# Designing a nanobody against an archaeal transcription elongation factor

The target is a transcription elongation factor from Thermoprotei, or possibly one domain of it. Its binding site spans several strands, neighbouring loops and a helical surface.

Target sequence: MGSSSIRGARLGRRKKRRKVVKVVRRLPKIFQCPACGMVALTVSMDEVETETGPSKVAYIICNNPSCCLRAELYGLPMIFEPVDAYSKFVDLYNAGEVGVRFECASEGEERREGE

Starting nanobody sequence: QVQLVESGGGLVQAGGSLRLSCAASGRTSSILLVGWFRQAQGKEREFVATIAWYGGRTYYTNSVKGRFTISRDDATNTVYLQMNSLKPEDTAIYYCAAAAEGIITNPESESQYNYWGQGTQVTVSS

Modelled complex:
């Protein structure tokens, strides 16, 4: 009846949980571009320390090679997540109140450094 | 609370170059953008170029792309506008402006800039 050494494995198997656990991978969020309609728009955010406290910058990029929309929002509250910046961008875009550019990258740029 | 002092204006022949400087002082860590606007006699003030204070993203009006370069010296809190291949239509008063408050959604819109210098004259003779 060897029992239990395995039970001890539970404790010693305490390595346990490690298994299922766990690691939650965050998937990038991709949004519908209000200019071209494709689900190709990404929003990334940086934190910036200013004298009045921290704020966020949102960088908005449409990855549709026929659109290549670019925009930036500065001075966003720290509570903003990418979806919040996206919602604000769409409202501003539809109101004509955001500066946008359409800048497709040159093919030659991929050889810029061969890094 | 942000003060801006322009320098570097003057008279130059067409095809020549000038470098404008904008020294920022005061609460400069609150600045988000610094840029240049210009006003020719009898015309509305128009956007020329701007640079993000952090990260260095630049923005240019189409008529100056390839000729003008905006840059920042972090050590001195000074923004430069290098103007090459100057044309008579570049003649204007050039204003330095800073955006330091609120959410900024259009770096090319002068209404987003809360601090302004006194302006410096650039005259390009033919």
């Amino acid at each position: 009846m060897g029992s239990s050494s395995i039970r001890g494995a539970r404790l010693g198997r305490r390595k346990k949980r490690r298994k299922v656990v766990k690691v939650v991978r965050r998937l990038p969020k991709i949004f519908q571009c209000p200019a071209c309609g494709m689900v190709a728009l990404t929003v990334s955010m940086d934190e910036v320390e200013t004298e009045t406290g921290p704020s966020k910058v949102a960088y908005i990029i449409c990855n549709n090679p026929s659109c290549c929309l670019r925009a930036e929002l500065y001075g966003l509250p720290m509570i903003f997540e990418p979806v919040d910046a996206y919602s604000k961008f769409v409202d501003l875009y539809n109101a004509g109140e955001v500066g946008v550019r359409f800048e497709c990258a040159s093919e030659g740029e991929e050889r810029r450094e061969g890094e | 609370q942000v003060q801006l002092v322009e320098s570097g204006g003057g008279l130059v022949q067409a095809g020549g170059s000038l470098r404008l400087s904008c020294a920022a002082s005061g609460r400069t860590s609150s600045i988000l953008l610094v840029g240049w606007f210009r006003q020719a006699q009898g015309k509305e003030r128009e956007f020329v170029a701007t640079i993000a204070w952090y990260g260095g993203r630049t923005y240019y009006t189409n008529s100056v792309k390839g000729r003008f370069t905006i840059s920042r010296d972090d050590a001195t809190n000074t923004v430069y506008l290098q103007m090459n291949s100057l044309k008579p239509e570049d003649t204007a008063i050039y204003y330095c402006a800073a955006a330091a408050e609120g959410i900024i959604t259009n770096p090319e819109s002068e209404s987003q800039y809360n601090y302004w210098g006194q302006g410096t004259q650039v005259t390009v003779s033919s």

All structures are computed, and each effect described reflects a model's score for the predicted interface, not a measurement. Numbering runs sequentially along each chain, without an antibody numbering scheme. Substitutions are always in the nanobody, whose binding loops are CDR1, CDR2 and CDR3. Each variant is compared with the parent sequence, the best design up to that point.

## Q112F

Q112 in CDR3 has no steady contact with the target. What does an aromatic ring do here?

Prediction: The variant is inferior by the score, and the model cannot place it confidently. No lost contact at this position explains why.

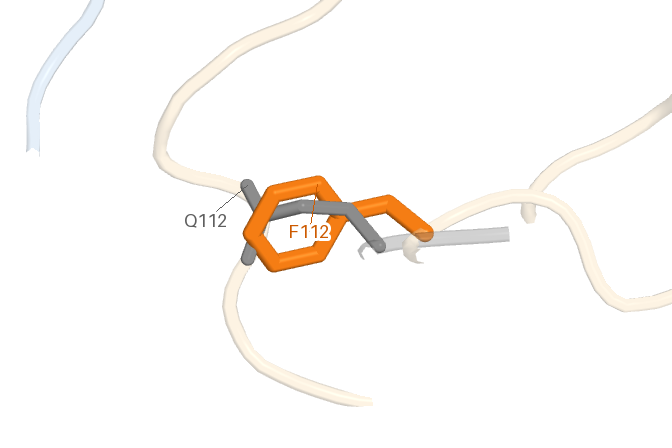
Q112F has no target residue near enough to draw; in close-ups, old side chains are gray, new ones orange and target residues blue. These views use one predicted model apiece and draw its polar contacts as dashes; some don't hold up in repeat predictions, and the text doesn't count them.

## V34M and Y54L

V34 in CDR1 makes no lasting target contact, while Y54 in CDR2 rests on target V48. How do methionine and leucine compare?

Prediction: This pair is superior by the score and enters the parent sequence. M34 stays off the target, and L54 keeps the V48 contact. Leucine plausibly suits that small hydrophobic partner, but neither substitution is tested alone.

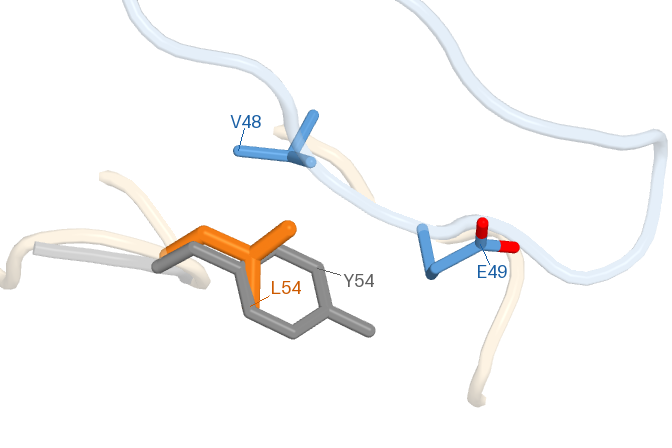
Y54L is shown with target V48 and E49.

## G55N

G55 in CDR2 does not steadily touch the target. What happens when it gains a polar side chain?

Prediction: The score rates the variant inferior. N55 hydrogen-bonds to target Y59, but the pose shifts, breaking binder R27's salt bridge to target E51 and binder L33's contact with target Y74. The new bond may not repay those losses.

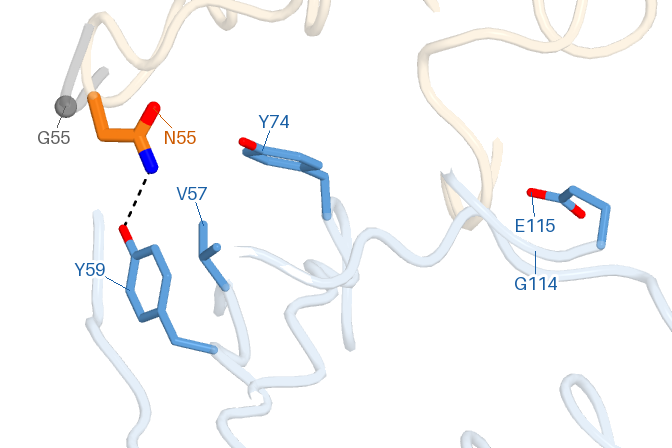
G55N is shown with target V57, Y59 and Y74.

## R27H and Y59V

R27 in CDR1 lies against target E51 and forms a salt bridge with it. Binder Y59 in CDR2 packs against and hydrogen-bonds to target E72 and Y74. How do histidine and valine fare?

Prediction: The variant is far inferior by the score, with no reliable pose. Histidine is mostly uncharged and valine lacks tyrosine's ring and hydroxyl, so either change could be responsible.

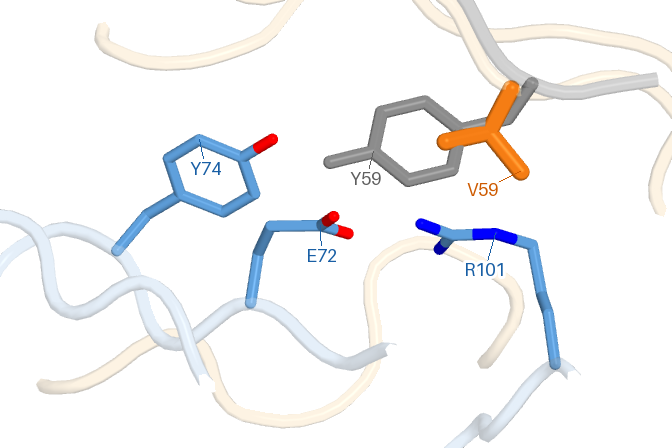
Binder Y59V is shown with target E72, Y74 and R101.

## E101K

E101 in CDR3 has no stable target partner. Does reversing its charge matter?

Prediction: By the score, the two designs are comparable, so the parent sequence stays. K101 finds no partner either, and binder R27 loses its salt bridge to target E51 at no evident cost.

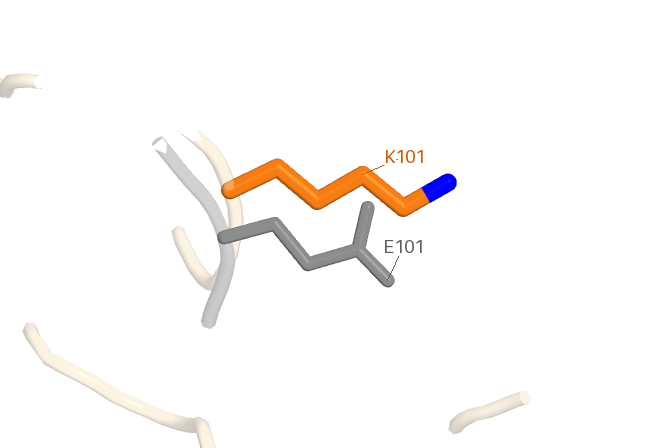
E101K is shown with no target residue close enough to draw.

## G55L, G56Y and P107T

The two CDR2 glycines make no steady target contact, and P107 in CDR3 grazes target Y74. What follows from replacing all three?

Prediction: The result is inferior by the score, although contacts increase. L55 meets target V48, T107 meets target Y74 and binder R57 reaches target Y59, while Y56 finds no partner. Replacing glycines and a proline may disturb the loops' shapes.

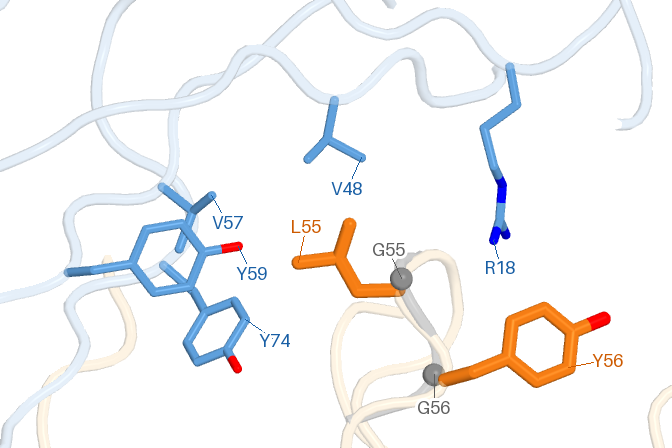
G55L and G56Y are shown near target V48, V57, Y59 and Y74, with the old binder laid onto the new pose.

## L54P, G55N and N106Y

In CDR2, L54 touches target V48 and G55 has no steady partner. N106 in CDR3 sits against target V98 and G99. How does this combination compare?

Prediction: It is level with the parent sequence by the score and is not kept. P54 touches target V48 and Y74, N55 bonds to target Y59, and Y106 adds target E97 to its contacts. Binder L33 again leaves target Y74. Since G55N alone is inferior, the other substitutions may offset it.

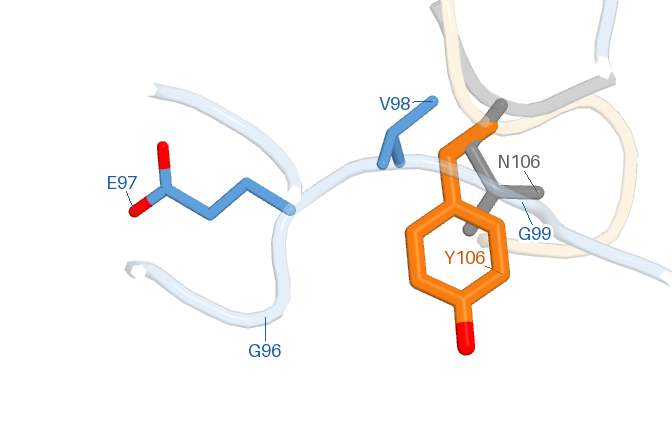
N106Y is shown with target G96, E97, V98 and G99.

## S29R

S29 in CDR1 hydrogen-bonds to target E51. What does a long, positive side chain change?

Prediction: Arginine is superior by the score and is carried forward. R29 packs against target E51 in place of the hydrogen bond. No salt bridge appears, though positive charge near this acidic loop may help.

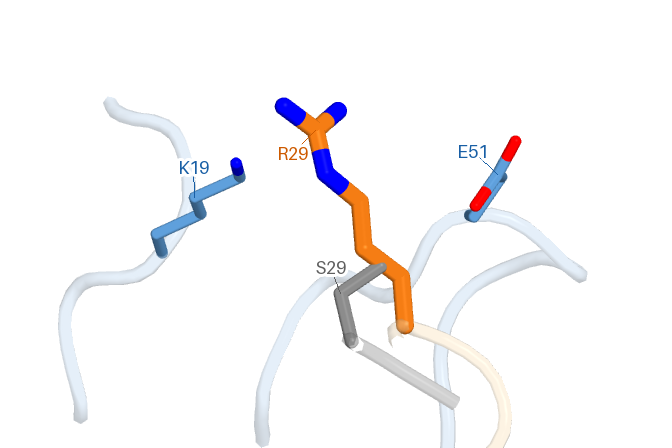
S29R is shown with target K19 and E51.

## R29N

R29 now lies against target E51. How does a shorter, neutral amide compare?

Prediction: The score finds N29 inferior, even though it also touches target E51. With arginine ahead of both serine and asparagine, length or charge probably matters here.

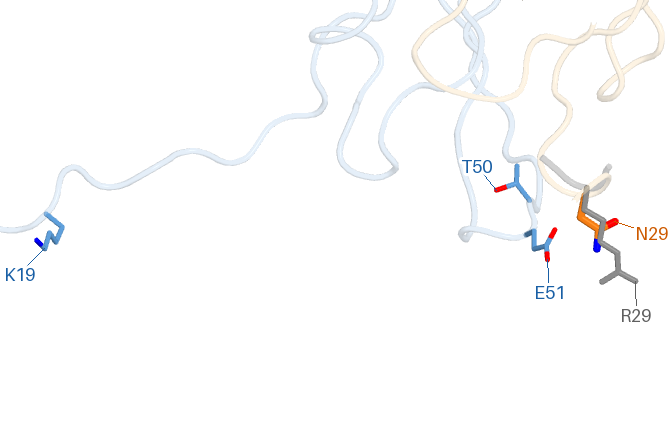
R29N is shown with target K19, T50 and E51.

## L32N

L32 in CDR1 only brushes target S55 and G75. What happens if it becomes polar?

Prediction: This variant is far inferior by the score, and its placement is uncertain. Such light contacts hardly explain the drop; leucine's hydrophobic bulk may support the loop itself.

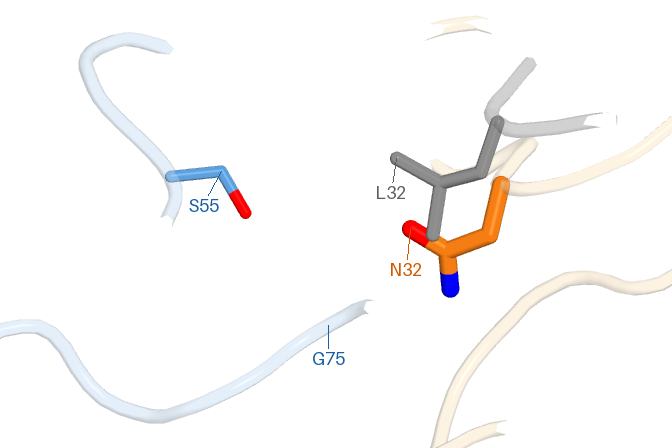
L32N is shown with target S55 and G75.

## G102Y

G102 in CDR3 makes glancing contact with target Y74 and G75. What does a large ring do in its place?

Prediction: By the score, tyrosine is inferior. It merely skims target Y74, while binder R29 gains a backbone hydrogen bond to target E51. The loop may need glycine's flexibility, though the contacts do not settle this.

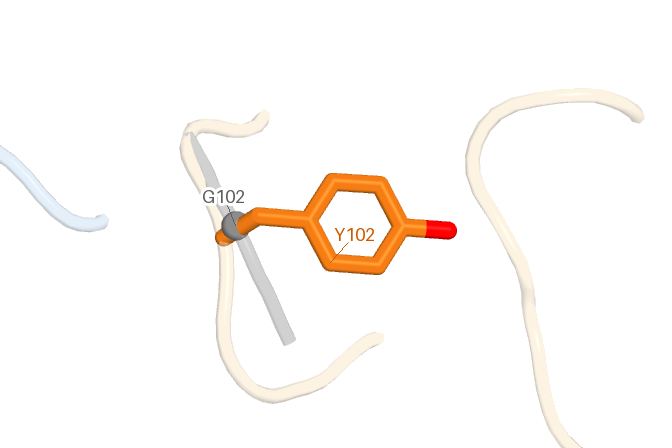
G102Y is shown with no target residue within drawing range.

## Y59K

Binder Y59 hydrogen-bonds to target E72 and Y74 and rests against E72. How does lysine fare beside that glutamate?

Prediction: It is far inferior by the score, leaving no trustworthy pose. Together with the variant containing Y59V, this suggests that tyrosine's ring and hydroxyl offer a fit that positive charge cannot replace.

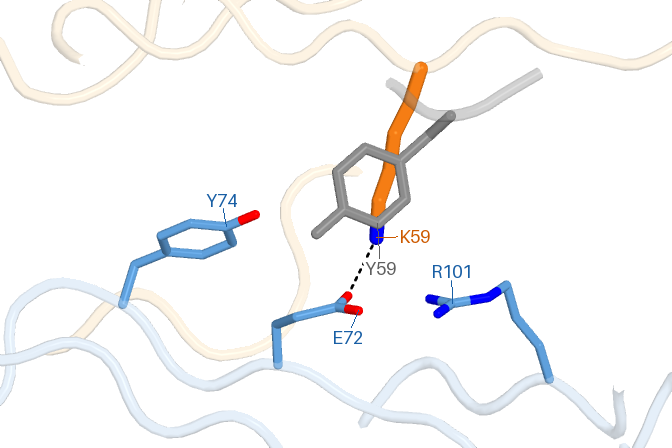
Binder Y59K is shown with target E72, Y74 and R101.

## I103D

I103 in CDR3 packs against target L76 and K88. What does an acid do between a leucine and a lysine?

Prediction: The score ranks this variant far inferior, and the model settles on no clear arrangement. Isoleucine probably covers nonpolar surface, including the lysine's hydrocarbon stem, where burying a charge is costly.

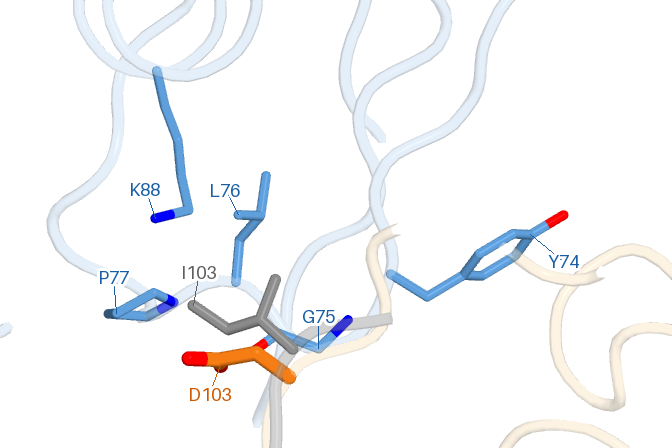
I103D is shown near target L76, P77 and K88, with the variant laid onto the earlier design's pose.

## R57L

R57 in CDR2 forms a salt bridge with target E72 and lies near the like charge of target R101. What is the balance if it becomes leucine?

Prediction: Leucine is superior by the score and joins the parent sequence. L57 packs against target E72. Relief from repulsion by target R101 likely outweighs the lost salt bridge.

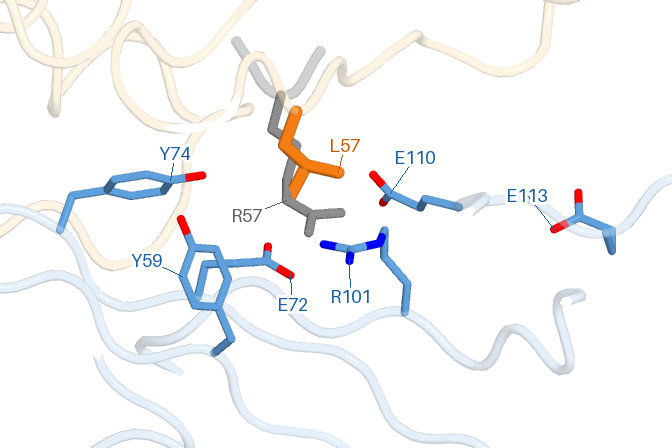
R57L is shown with target Y59, E72, Y74 and R101.

## G26E, E101K and Q112F

G26 in CDR1, along with E101 and Q112 in CDR3, has no steady target contact. How do these three substitutions behave together?

Prediction: The combination is superior by the score, and all three are kept. K101 now forms a salt bridge with target E51 and touches target T52, while E26 and F112 stay off the target. Binder S30 gains a backbone hydrogen bond to target E51, and binder L32 settles against target V48 and T50. Binder R27 and I103 lose contact with target E51 and L76, respectively.

On earlier parent sequences, E101K alone changes little and Q112F alone is inferior. The gain therefore seems to depend on context, and no single substitution can be credited.

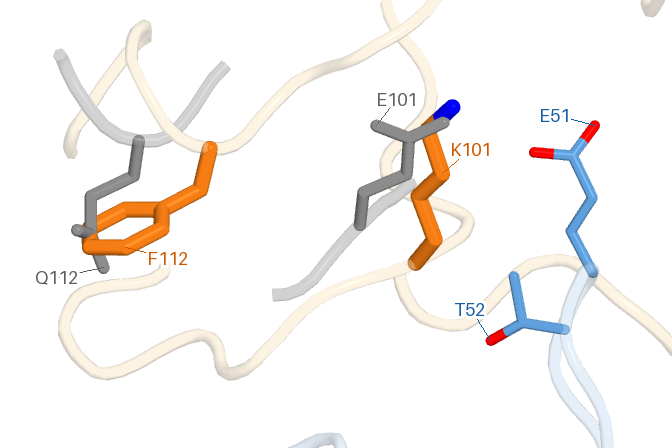
E101K and Q112F are shown with target E51 and T52.

## N106D

N106 in CDR3 touches target G99. What does an acid of similar size change?

Prediction: The score is essentially unchanged, and N106 stays. D106 keeps the contact, though binder S30 loses its backbone bond to target E51. Given the earlier result with tyrosine, this position appears tolerant.

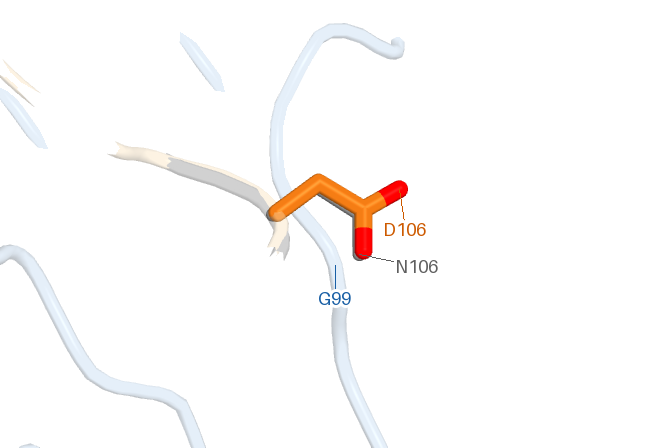
N106D is shown with target G99.

## L32A

L32 now packs against target V48 and T50. How does a smaller nonpolar residue compare?

Prediction: Alanine is far inferior by the score and yields no dependable pose. Since asparagine also fares badly, this position probably needs both size and hydrophobicity.

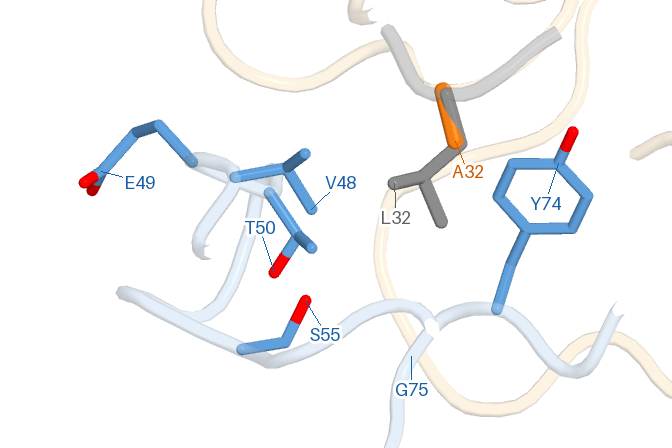
L32A is shown near target V48, T50, S55 and G75, with the variant laid onto the earlier design's pose.

## L54K, I104F and Y115S

L54 in CDR2 touches target D46 and V48. In CDR3, I104 packs against target Y74 and shares a backbone hydrogen bond with it, while Y115 rests on and hydrogen-bonds to target E51. What happens when all three change?

Prediction: The variant is far inferior by the score and cannot be positioned with confidence. Charge beside target V48, crowding at target Y74 or loss of the ring at target E51 could each contribute.

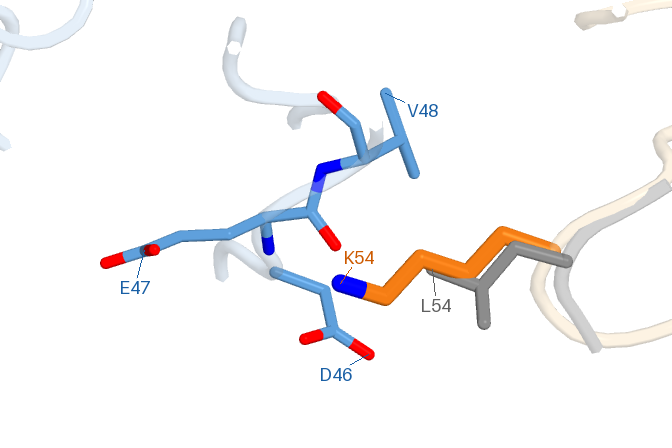
L54K is shown near target D46, E47 and V48, with the variant laid onto the earlier design's pose.

## What the target wants from a binder

The best design carries G26E, S29R, V34M, Y54L, R57L, E101K and Q112F. It is far superior to the start by the score, and its predicted interface is confident.

Final nanobody sequence: QVQLVESGGGLVQAGGSLRLSCAASERTRSILLMGWFRQAQGKEREFVATIAWLGGLTYYTNSVKGRFTISRDDATNTVYLQMNSLKPEDTAIYYCAAAAKGIITNPESESFYNYWGQGTQVTVSS

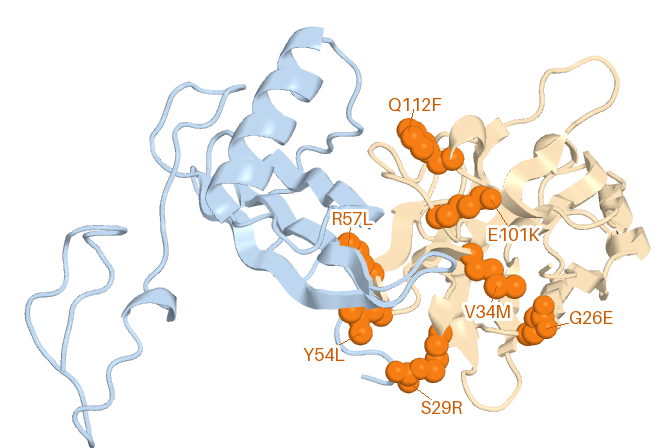
The final complex shows the target in pale blue, the binder in pale orange and side chains that differ from the start as orange spheres.

The predictions favor a binder centered on the target's E72–L76 strand. Binder Y59 supplies a ring and hydrogen bonds to target E72 and Y74, with binder L33, A52 and I104 also surrounding Y74. Binder I104 and T105 form backbone bonds to target Y74 and G99, and T105, never varied, also nestles against target L73, L92 and V98.

Around this center, they favor substantial hydrophobic side chains: binder L32 and L54 near target V48, L57 against target E72, and I103 against target K88. The target's E51 loop appears to suit positive and hydrogen-bonding neighbours, including binder R29, K101 and Y115.

The predictions argue against shrinking binder L32 or making it polar, replacing binder Y59, putting an acid at binder position 103, or placing positive charge near target R101. They also lean toward keeping binder G55 and G102, where added contacts bring no predicted gain.